Fitting a nanobody to Hypp8517

How does a protein grip a surface where oily side chains sit beside charged ones? Covering nonpolar groups releases ordered water, but covering a charge has a cost unless a polar partner replaces that water. This is the problem posed by a patch of helix and loop on Hypp8517, a protein from Branchiostoma lanceolatum.

Target sequence: MTEPGRPTPPGGFTDPANYHITDFRQVEALFSCVKLKGEVEKLIYDGKTFQIYHPISYQSQVVNGKNYKSLVYVVGARSAIGAYVEMTAYYSLDPTMMPVLLNAEWLGEALTQRTEK

Starting nanobody (VHH): QVQLVESGGGPVEAGGSLRLSCAASGRTSSRGIMAWFRQAPGKEREFLSVLIWEVGIASIADSVKGRFTMSRDPAKITVYLQMNGLKPEDTAVYYCAAGGPPHFEYVRRVEGYDDWGQGTQVTVSS

A model of the two together, with the target as the first chain:
């Protein structure tokens, strides 16, 4: 894994951090993750609602502003099996602007093995 | 434009507990975060906690972690500060604040919040 104390490369994402810490950076990341749930649903789930939407971890990236990439565990009407989604939110340099969704993608179901071999 | 009204302050003996309330009213649809601050006489306002309204998840300042907790009641549009193990050093005016989207550099600062209550006095005697 990434060594503690290595500087994040300019323009790169940090190593993942779990959402259960009291780091105040979590507040900005978590806010964007939960506030943009509807936009994620529109982009990758045909506007349907995830029944479970549980933030797991986030990474940050310094840009002209800040990006937060969050890993989210979801369960939806399409499958009773949970899956992972990754979403990226952008905060501009203007602290009064709401974060915007840059991207979301389906990473795959929580189960990686088929029952039929 | 959120109106915030704090309540629940008052005198309390050291070691005691208090629960502060902050009721919000007005235009609330865009409220993003809510926070508690306090101000002891002659000192600047001190950040205590912040809560993300939509999910009710809070972060507590290290100086009071383990003694103070923050929560909300969405039906009453109210946030709470539960204060346990109170000490004379906790004597201050306690303020509720509300802001839009959080910004890392401003979350712990007064400039990060657009609306403020008038405060409620907490006085801890030994």
């Amino acid at each position: 894994m990434t060594e503690p104390g290595r500087p994040t490369p300019p323009g790169g994402f940090t190593d993942p951090a779990n959402y259960h810490i009291t780091d105040f950076r979590q507040v900005e990341a978590l806010f964007s993750c939960v506030k943009l749930k509807g936009e994620v649903e529109k982009l990758i789930y045909d506007g349907k609602t995830f029944q479970i939407y549980h933030p797991i971890s986030y990474q940050s990236q310094v840009v002209n502003g800040k990006n937060y990439k969050s890993l989210v565990y979801v369960v939806g009407a399409r499958s009773a099996i949970g899956a992972y989604v990754e979403m990226t939110a952008y905060y501009s340099l203007d602290p009064t602007m709401m974060p915007v969704l840059l991207n979301a993608e389906w990473l795959g179901e929580a189960l990686t093995q088929r029952t039929e071999k | 434009q959120v109106q915030l009204v704090e309540s629940g302050g008052g005198p309390v003996e050291a070691g005691g507990s208090l629960r502060l309330s902050c009721a919000a009213s007005g235009r609330t649809s865009s409220r993003g975060i809510m926070a508690w601050f306090r101000q002891a006489p002659g000192k600047e306002r001190e950040f205590l906690s912040v809560l993300i309204w939509e999910v009710g998840i809070a972060s507590i300042a290290d100086s009071v972690k383990g003694r103070f907790t923050m929560s909300r009641d969405p039906a009453k549009i109210t946030v709470y500060l539960q204060m346990n193990g109170l000490k004379p050093e906790d004597t201050a005016v306690y303020y509720c604040a509300a802001g839009g989207p959080p910004h890392f550099e401003y979350v712990r600062r007064v400039e990060g919040y657009d609306d403020w209550g008038q405060g409620t006095q907490v006085t801890v005697s030994s």

All structures here are generated by a model, and binding effects are predicted from those interfaces rather than measured. Residues are numbered sequentially along each chain, not by an antibody scheme. Each design is built on the best so far, called the reference, and compared with it.

Problem: Binder Val55, in the CDR2 loop, rests against target Val34. In which direction does Val55 to Ala push predicted binding?

Solution: Nowhere; it stays about level, and we keep the starting reference. Alanine has no lasting contact, while binder Phe104 picks up packing against target Glu28. The Val55 contact appears dispensable.

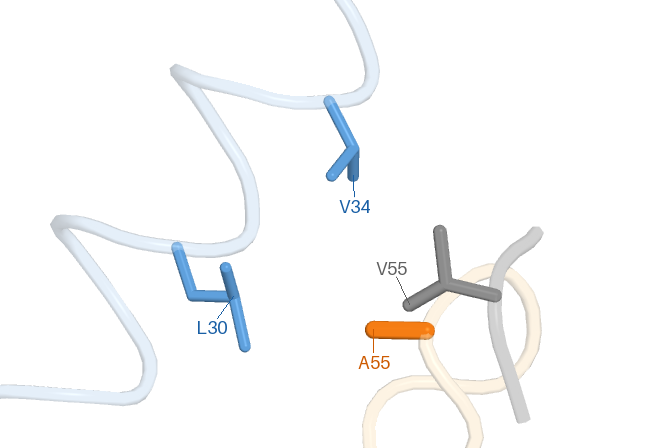
Val55 to Ala near target Leu30 and Val34, with the old side chain gray, the new one orange and target residues blue. In every panel, a dashed line is a polar contact in that particular model; a bond that most other predictions lack is treated as absent in the text.

Problem: Binder Gly32, in CDR1, only grazes target Phe31. Which way does the computed affinity move with Gly32 to Phe?

Solution: It hardly moves, and the reference stands. The new ring lies against target Phe31, Lys35 and Met98, and CDR3 gains hydrogen bonds to target Tyr91 and Ser92. The contacts do not explain why this brings no benefit.

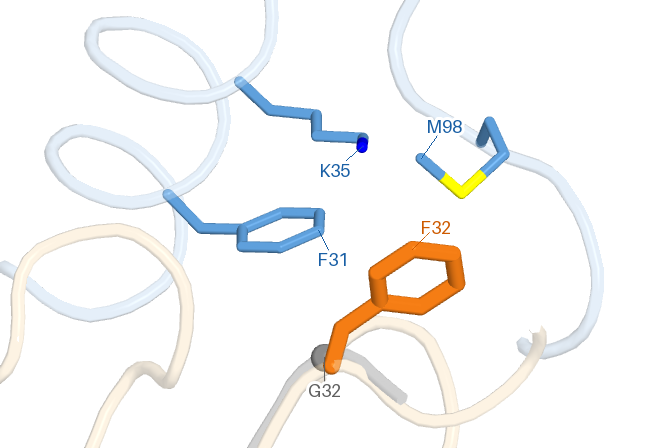
Gly32 to Phe, with target Phe31, Lys35 and Met98.

Problem: Binder Ile52, in CDR2, touches target Val27, Leu30 and Phe31. In CDR3, Pro102 meets target Val27 and Phe31, while Phe104 covers target Phe24 and Arg25. Would Ile52 to Gln, Pro102 to Tyr and Phe104 to Tyr compromise the hold?

Solution: Yes, the predicted hold is far weaker, and the mutations are dropped. No reliable binding arrangement emerges. A polar amide may suit the oily helix face poorly, but this design cannot separate the causes.

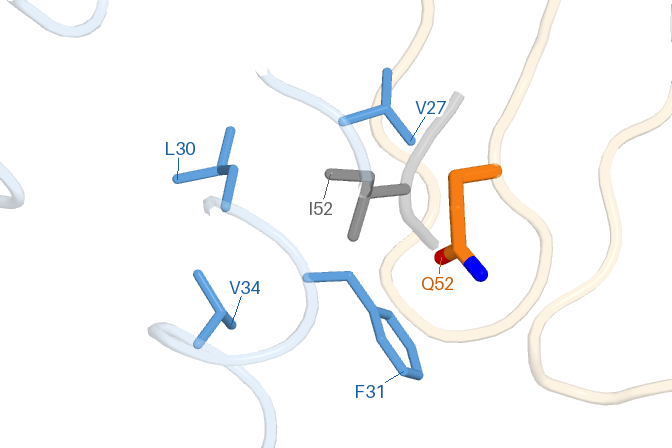
Ile52 to Gln, with target Val27, Leu30, Phe31 and Val34.

Problem: Binder Ile57, in CDR2, leans on target Leu30. What happens to modelled binding if we go with Ile57 to Gly?

Solution: It is roughly unchanged, so the reference stays. Glycine loses the contact, and binder Phe104 trades its packing on target Phe24 and Arg25 for Glu28. The Ile57 side chain seems to bear little load.

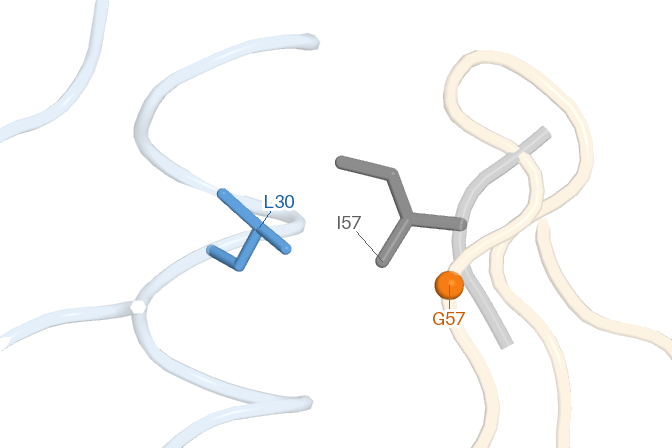
Ile57 to Gly, with target Leu30.

Problem: Besides covering target Phe24 and Arg25, binder Phe104 hydrogen bonds through its backbone to target Glu28. How is predicted binding affected by Phe104 to Tyr alone?

Solution: It isn't, really, and we keep the reference. Tyrosine gives up Phe24 but retains Arg25 and the backbone bond, suggesting that the ring's contact with Phe24 matters little.

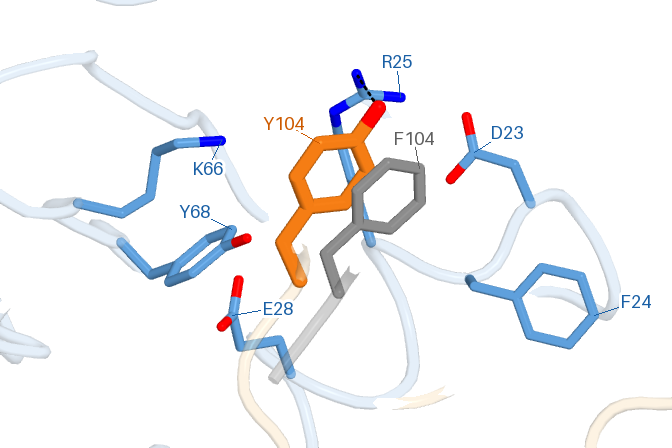
Phe104 to Tyr, with target residues including Phe24, Arg25 and Glu28.

Problem: Binder Pro102 nestles against Val27 and Phe31 on the target helix. Does Pro102 to Tyr alone help or harm?

Solution: It harms predicted binding severely and is discarded. The model cannot place the binder with confidence. Proline's compact ring restrains the backbone, so tyrosine may spoil both fit and loop shape. This mutation alone could account for the earlier triple design's loss.

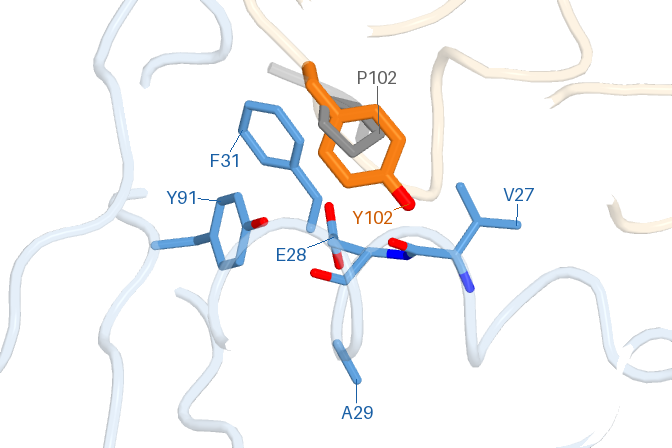
Pro102 to Tyr, with target residues including Val27, Phe31 and Tyr91.

Problem: Binder Gly32 and Ile33, in CDR1, brush target Phe31, while Pro101, in CDR3, sits against target Phe31, Thr96 and Met98. In which direction do Gly32 to Glu, Ile33 to Leu and Pro101 to Glu push binding?

Solution: Steeply downward in the prediction, leaving the reference in place. There is no trustworthy complex to inspect. Burying carboxylates beside phenylalanine and methionine is plausibly costly, though no single mutation can be blamed.

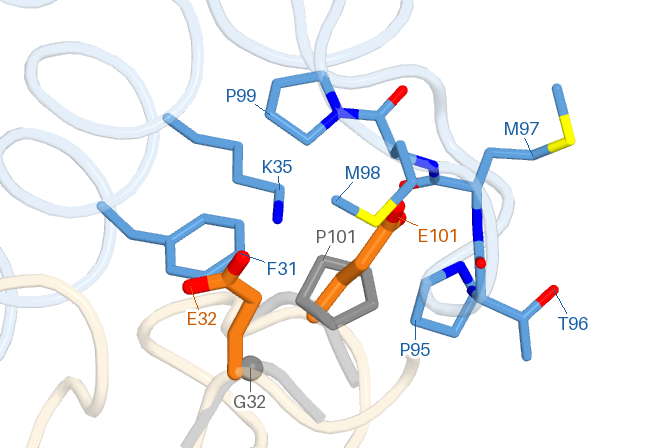
Pro101 to Glu and Gly32 to Glu, laid onto the reference pose near target Phe31, Lys35 and Met98.

Problem: In CDR3, binder Pro101 and Pro102 share target Phe31, and binder Arg108 lies against target Phe24. Which way does affinity move with Pro101 to Leu, Pro102 to Leu and Arg108 to Gly?

Solution: Computed affinity falls sharply, and nothing is carried forward. The binder's placement becomes uncertain. Leucine is nonpolar too, so oiliness may be no substitute for proline's shape, although losing the arginine could also contribute.

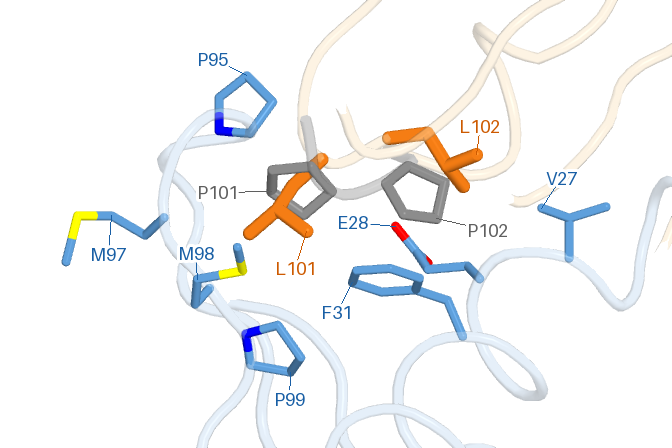
Pro101 to Leu and Pro102 to Leu, with target residues including Val27, Phe31 and Met98.

Problem: Return to binder Phe104, with its ring on target Phe24 and Arg25 and its backbone bonded to target Glu28. Would Phe104 to Gly compromise the hold?

Solution: Unlikely; the hold is predicted to tighten, and this design becomes the reference. The ring's contacts vanish while the hydrogen bond survives. Perhaps the backbone is the useful part here, and the loop settles more easily without a bulky side chain.

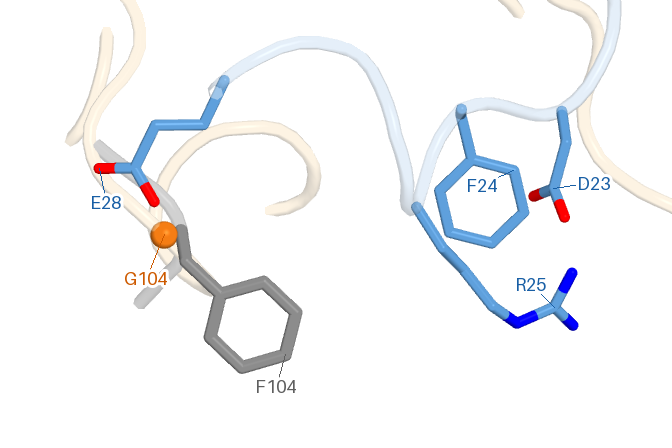
Phe104 to Gly, with target Asp23, Phe24, Arg25 and Glu28.

Problem: Binder Pro102 now touches target Val27, Glu28 and Phe31. What happens if we go with Pro102 to Ser?

Solution: Predicted binding gets much weaker, so proline stays. No dependable interface is found. Since small serine and large tyrosine both fare badly, crowding cannot be the whole story; proline's rigid, nonpolar ring probably matters in itself.

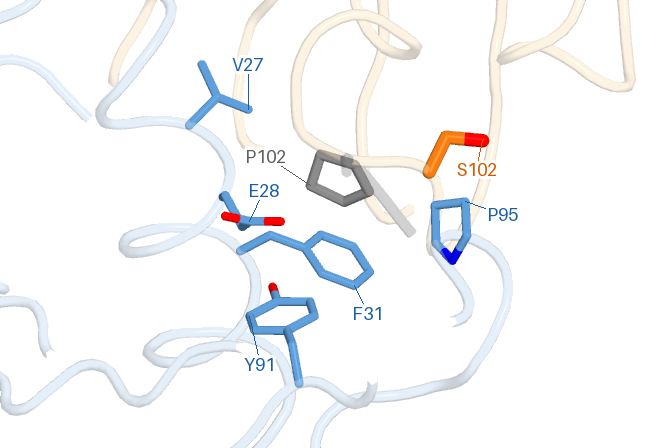
Pro102 to Ser, with target residues including Val27, Glu28 and Phe31.

Problem: Binder Pro101 meets target Phe31 and Met98, Pro102 sits on the helix, and their CDR3 neighbor His103 touches target Pro95. How is binding affected by Pro101 to Ser, Pro102 to Phe and His103 to Gly?

Solution: Very negatively, by prediction, and the reference holds. The modelled geometry is too uncertain to read. Replacing Pro102 may be explanation enough, so we learn little about its neighbors.

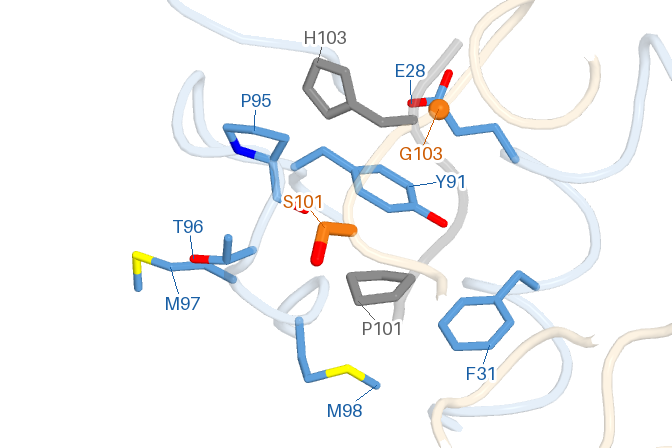
His103 to Gly and Pro101 to Ser, laid onto the reference pose near target Phe31, Pro95 and Met98.

Problem: Binder Ile52 and Pro102 both contact target Val27 and Phe31, while binder Ile57 reaches target Ile21 and Leu30. Do Ile52 to Arg, Ile57 to Val and Pro102 to Arg help or harm?

Solution: They greatly harm modelled binding and are set aside. No convincing complex forms in the model. Long, charged side chains probably suit this nonpolar patch poorly, but the loss of Pro102 again clouds the comparison.

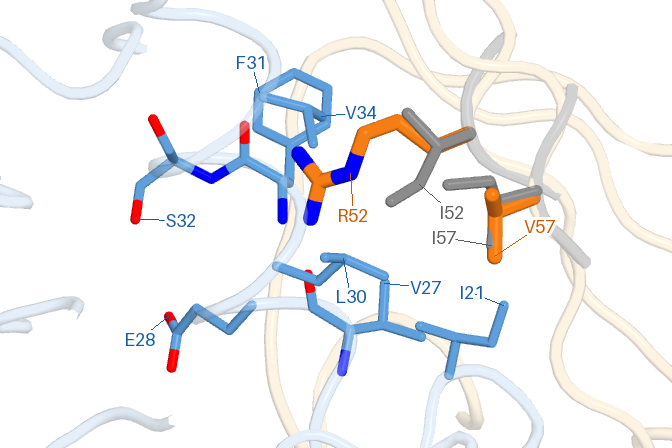
Ile52 to Arg and Ile57 to Val, laid onto the reference pose near target Ile21, Val27, Leu30 and Phe31.

Problem: Binder Ile52 spans target Val27, Leu30 and Phe31. In which direction does Ile52 to Val push predicted binding?

Solution: Downward, so isoleucine remains. Valine, one carbon shorter, keeps Leu30 and Phe31 but loses Val27. New contacts elsewhere, including binder Glu54 on target Val34, do not compensate. The position seems to need isoleucine's reach.

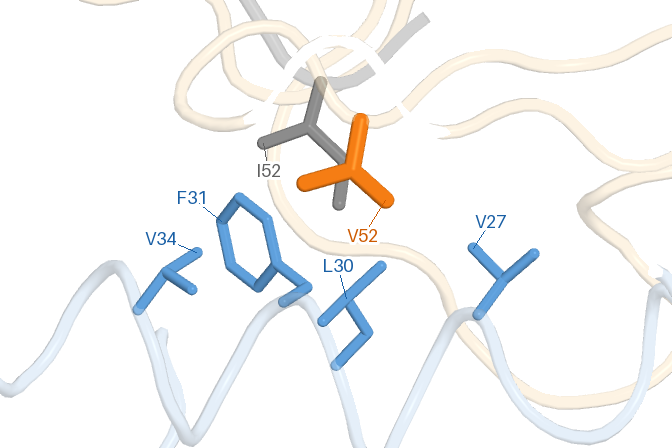
Ile52 to Val, with target Val27, Leu30, Phe31 and Val34.

Problem: Binder Gly32 still makes only glancing contact with target Phe31. Which way does computed affinity move with Gly32 to Pro?

Solution: Upward, and the new reference carries Pro32 along with Gly104. Proline settles against target Phe31 and Met98, binder Ile52 extends to target Val34, and binder Pro101 regains target Thr96. Phenylalanine also reaches Phe31 and Met98 from here without benefit, so proline's advantage may lie in stiffening CDR1.

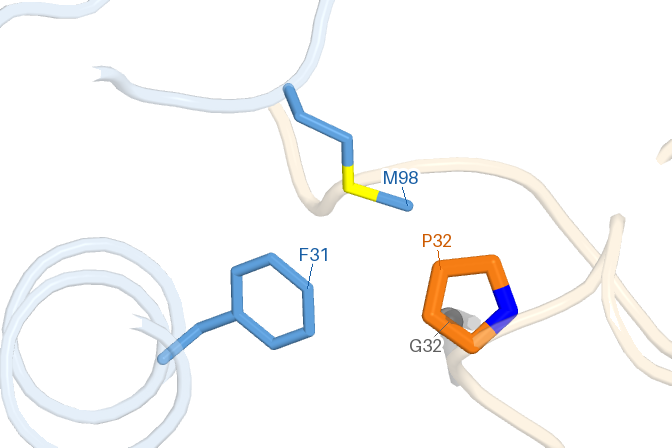
Gly32 to Pro, with target Phe31 and Met98.

Problem: Binder Pro32 touches target Phe31 and Met98, binder Ile33 now shares Phe31, and binder Val55 meets target Val34. Would Pro32 to Asn, Ile33 to Gly and Val55 to Ile compromise the hold?

Solution: Yes, the predicted hold weakens, and we keep the reference. Asn32 retains proline's partners, Gly33 loses touch, and Ile55 spreads over target Leu30, Phe31 and Val34. The binder shifts, taking its Ile52 off Leu30 and Val34 and its framework Phe47 off target Phe24. A looser CDR1 or the extra bulk at position 55 could be responsible.

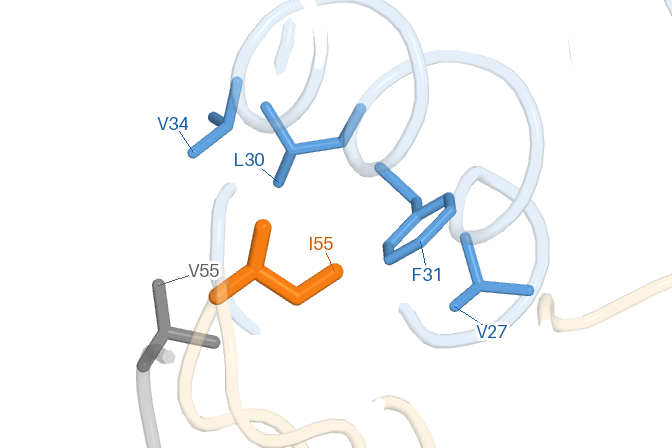
Val55 to Ile, with the old binder laid onto the new pose beside target Val27, Leu30, Phe31 and Val34.

Problem: Binder Val50, in CDR2, abuts target Val27. What happens if we go with Val50 to Leu?

Solution: Predicted binding gets far weaker, and valine stays. Leucine still touches Val27, but binder Ile33, Phe47 and Ile52 lose target Phe31, Phe24 and Val34, respectively. The longer side chain may wedge the surfaces apart.

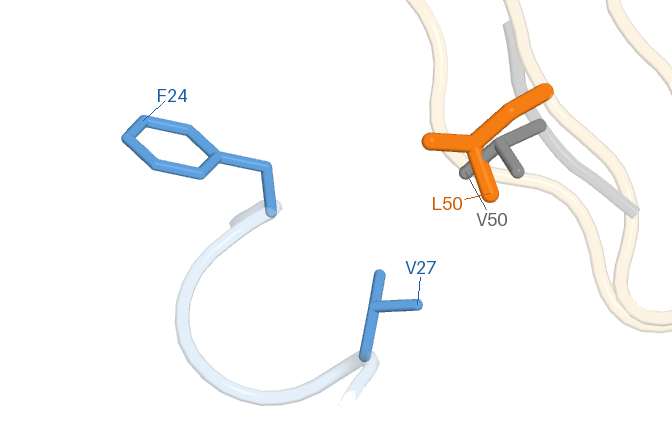
Val50 to Leu, with target Phe24 and Val27.

Problem: In CDR3, binder Gly104 bonds through its backbone to target Glu28, binder Tyr106 now has no regular partner, and binder Arg108 rests on target Phe24. How is binding affected by Gly104 to Ala, Tyr106 to Arg and Arg108 to Asp?

Solution: Positively, in the prediction, and all three enter the reference. Ala104 keeps the backbone bond and adds packing against Glu28, Arg106 reaches target Pro95, and Asp108 stays on Phe24. Binder His103 gains a hydrogen bond to Glu28. These gains may outweigh binder Ile33 leaving target Phe31 and binder Glu105 approaching the similarly charged Glu28, but the credit belongs to the set.

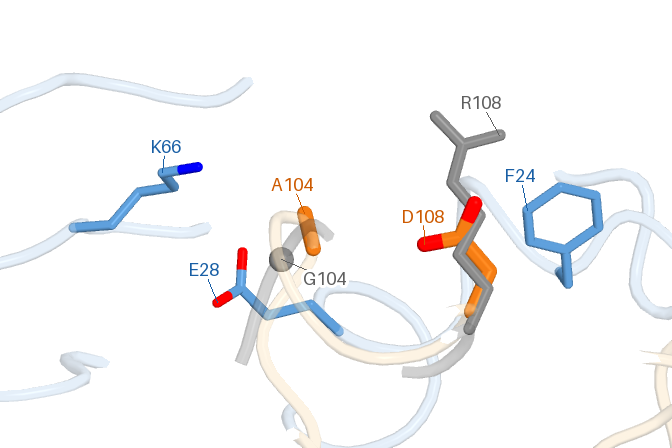
Gly104 to Ala and Arg108 to Asp, with target Phe24, Glu28 and Lys66.

Problem: Binder Pro32 touches target Phe31 and Met98, binder Ile52 lies along the helix from Val27 to Val34, and binder Pro101 meets target Thr96 and Met98. Do Pro32 to Phe, Ile52 to Asn and Pro101 to Tyr help or harm?

Solution: They harm predicted binding greatly and are not kept. The model offers no secure placement. Losing two backbone restraints while putting an amide against the oily helix is a plausible cause, with the shares unknown.

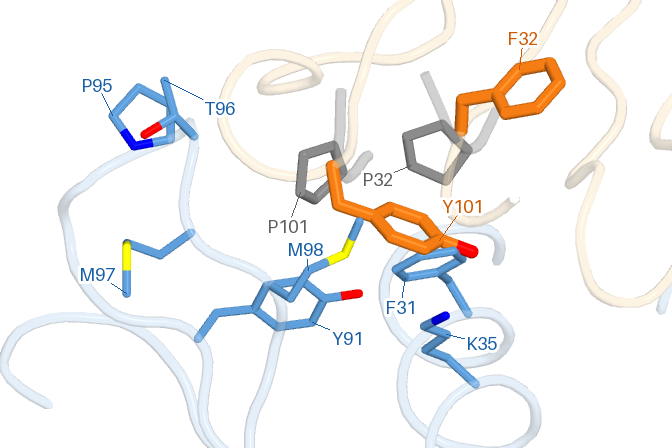
Pro101 to Tyr and Pro32 to Phe, laid onto the reference pose near target Phe31, Thr96 and Met98.

The best design overall differs from the start by Gly32 to Pro, Phe104 to Ala, Tyr106 to Arg and Arg108 to Asp. It is predicted to bind far better than the start, and its interface is modelled with confidence.

Final sequence: QVQLVESGGGPVEAGGSLRLSCAASGRTSSRPIMAWFRQAPGKEREFLSVLIWEVGIASIADSVKGRFTMSRDPAKITVYLQMNGLKPEDTAVYYCAAGGPPHAERVDRVEGYDDWGQGTQVTVSS

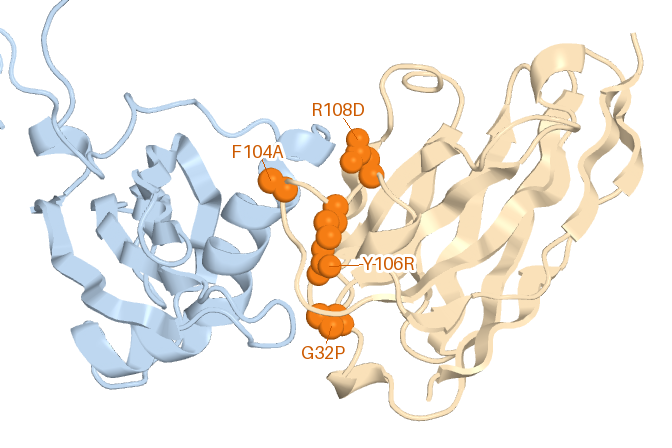
The final complex, with the target pale blue, the binder pale orange and side chains that differ from the start as orange spheres.

What, then, does this target want? The predictions favor a closely fitted nonpolar cover over its helical Phe24, Val27, Leu30, Phe31 and Val34. On the binder, that means proline at 102, isoleucine's reach at 52, and valine rather than leucine at 50. Proline at 32 links target Phe31 to Met98, while binder positions 55 and 57 each tolerate trimming.

Around that core, the predictions favor a small residue at binder position 104, with its backbone bonded to target Glu28. The best model also has binder His103 bonded to Glu28, and salt bridges from binder Glu54 to target Lys35 and binder Asp62 to target Arg25, though none of these is tested alone. The predictions argue against replacing Pro102, enlarging Val50 or shortening Ile52 and, less certainly, against polar or charged residues facing the oily patch. They favor fit and loop shape over simply touching more of the target.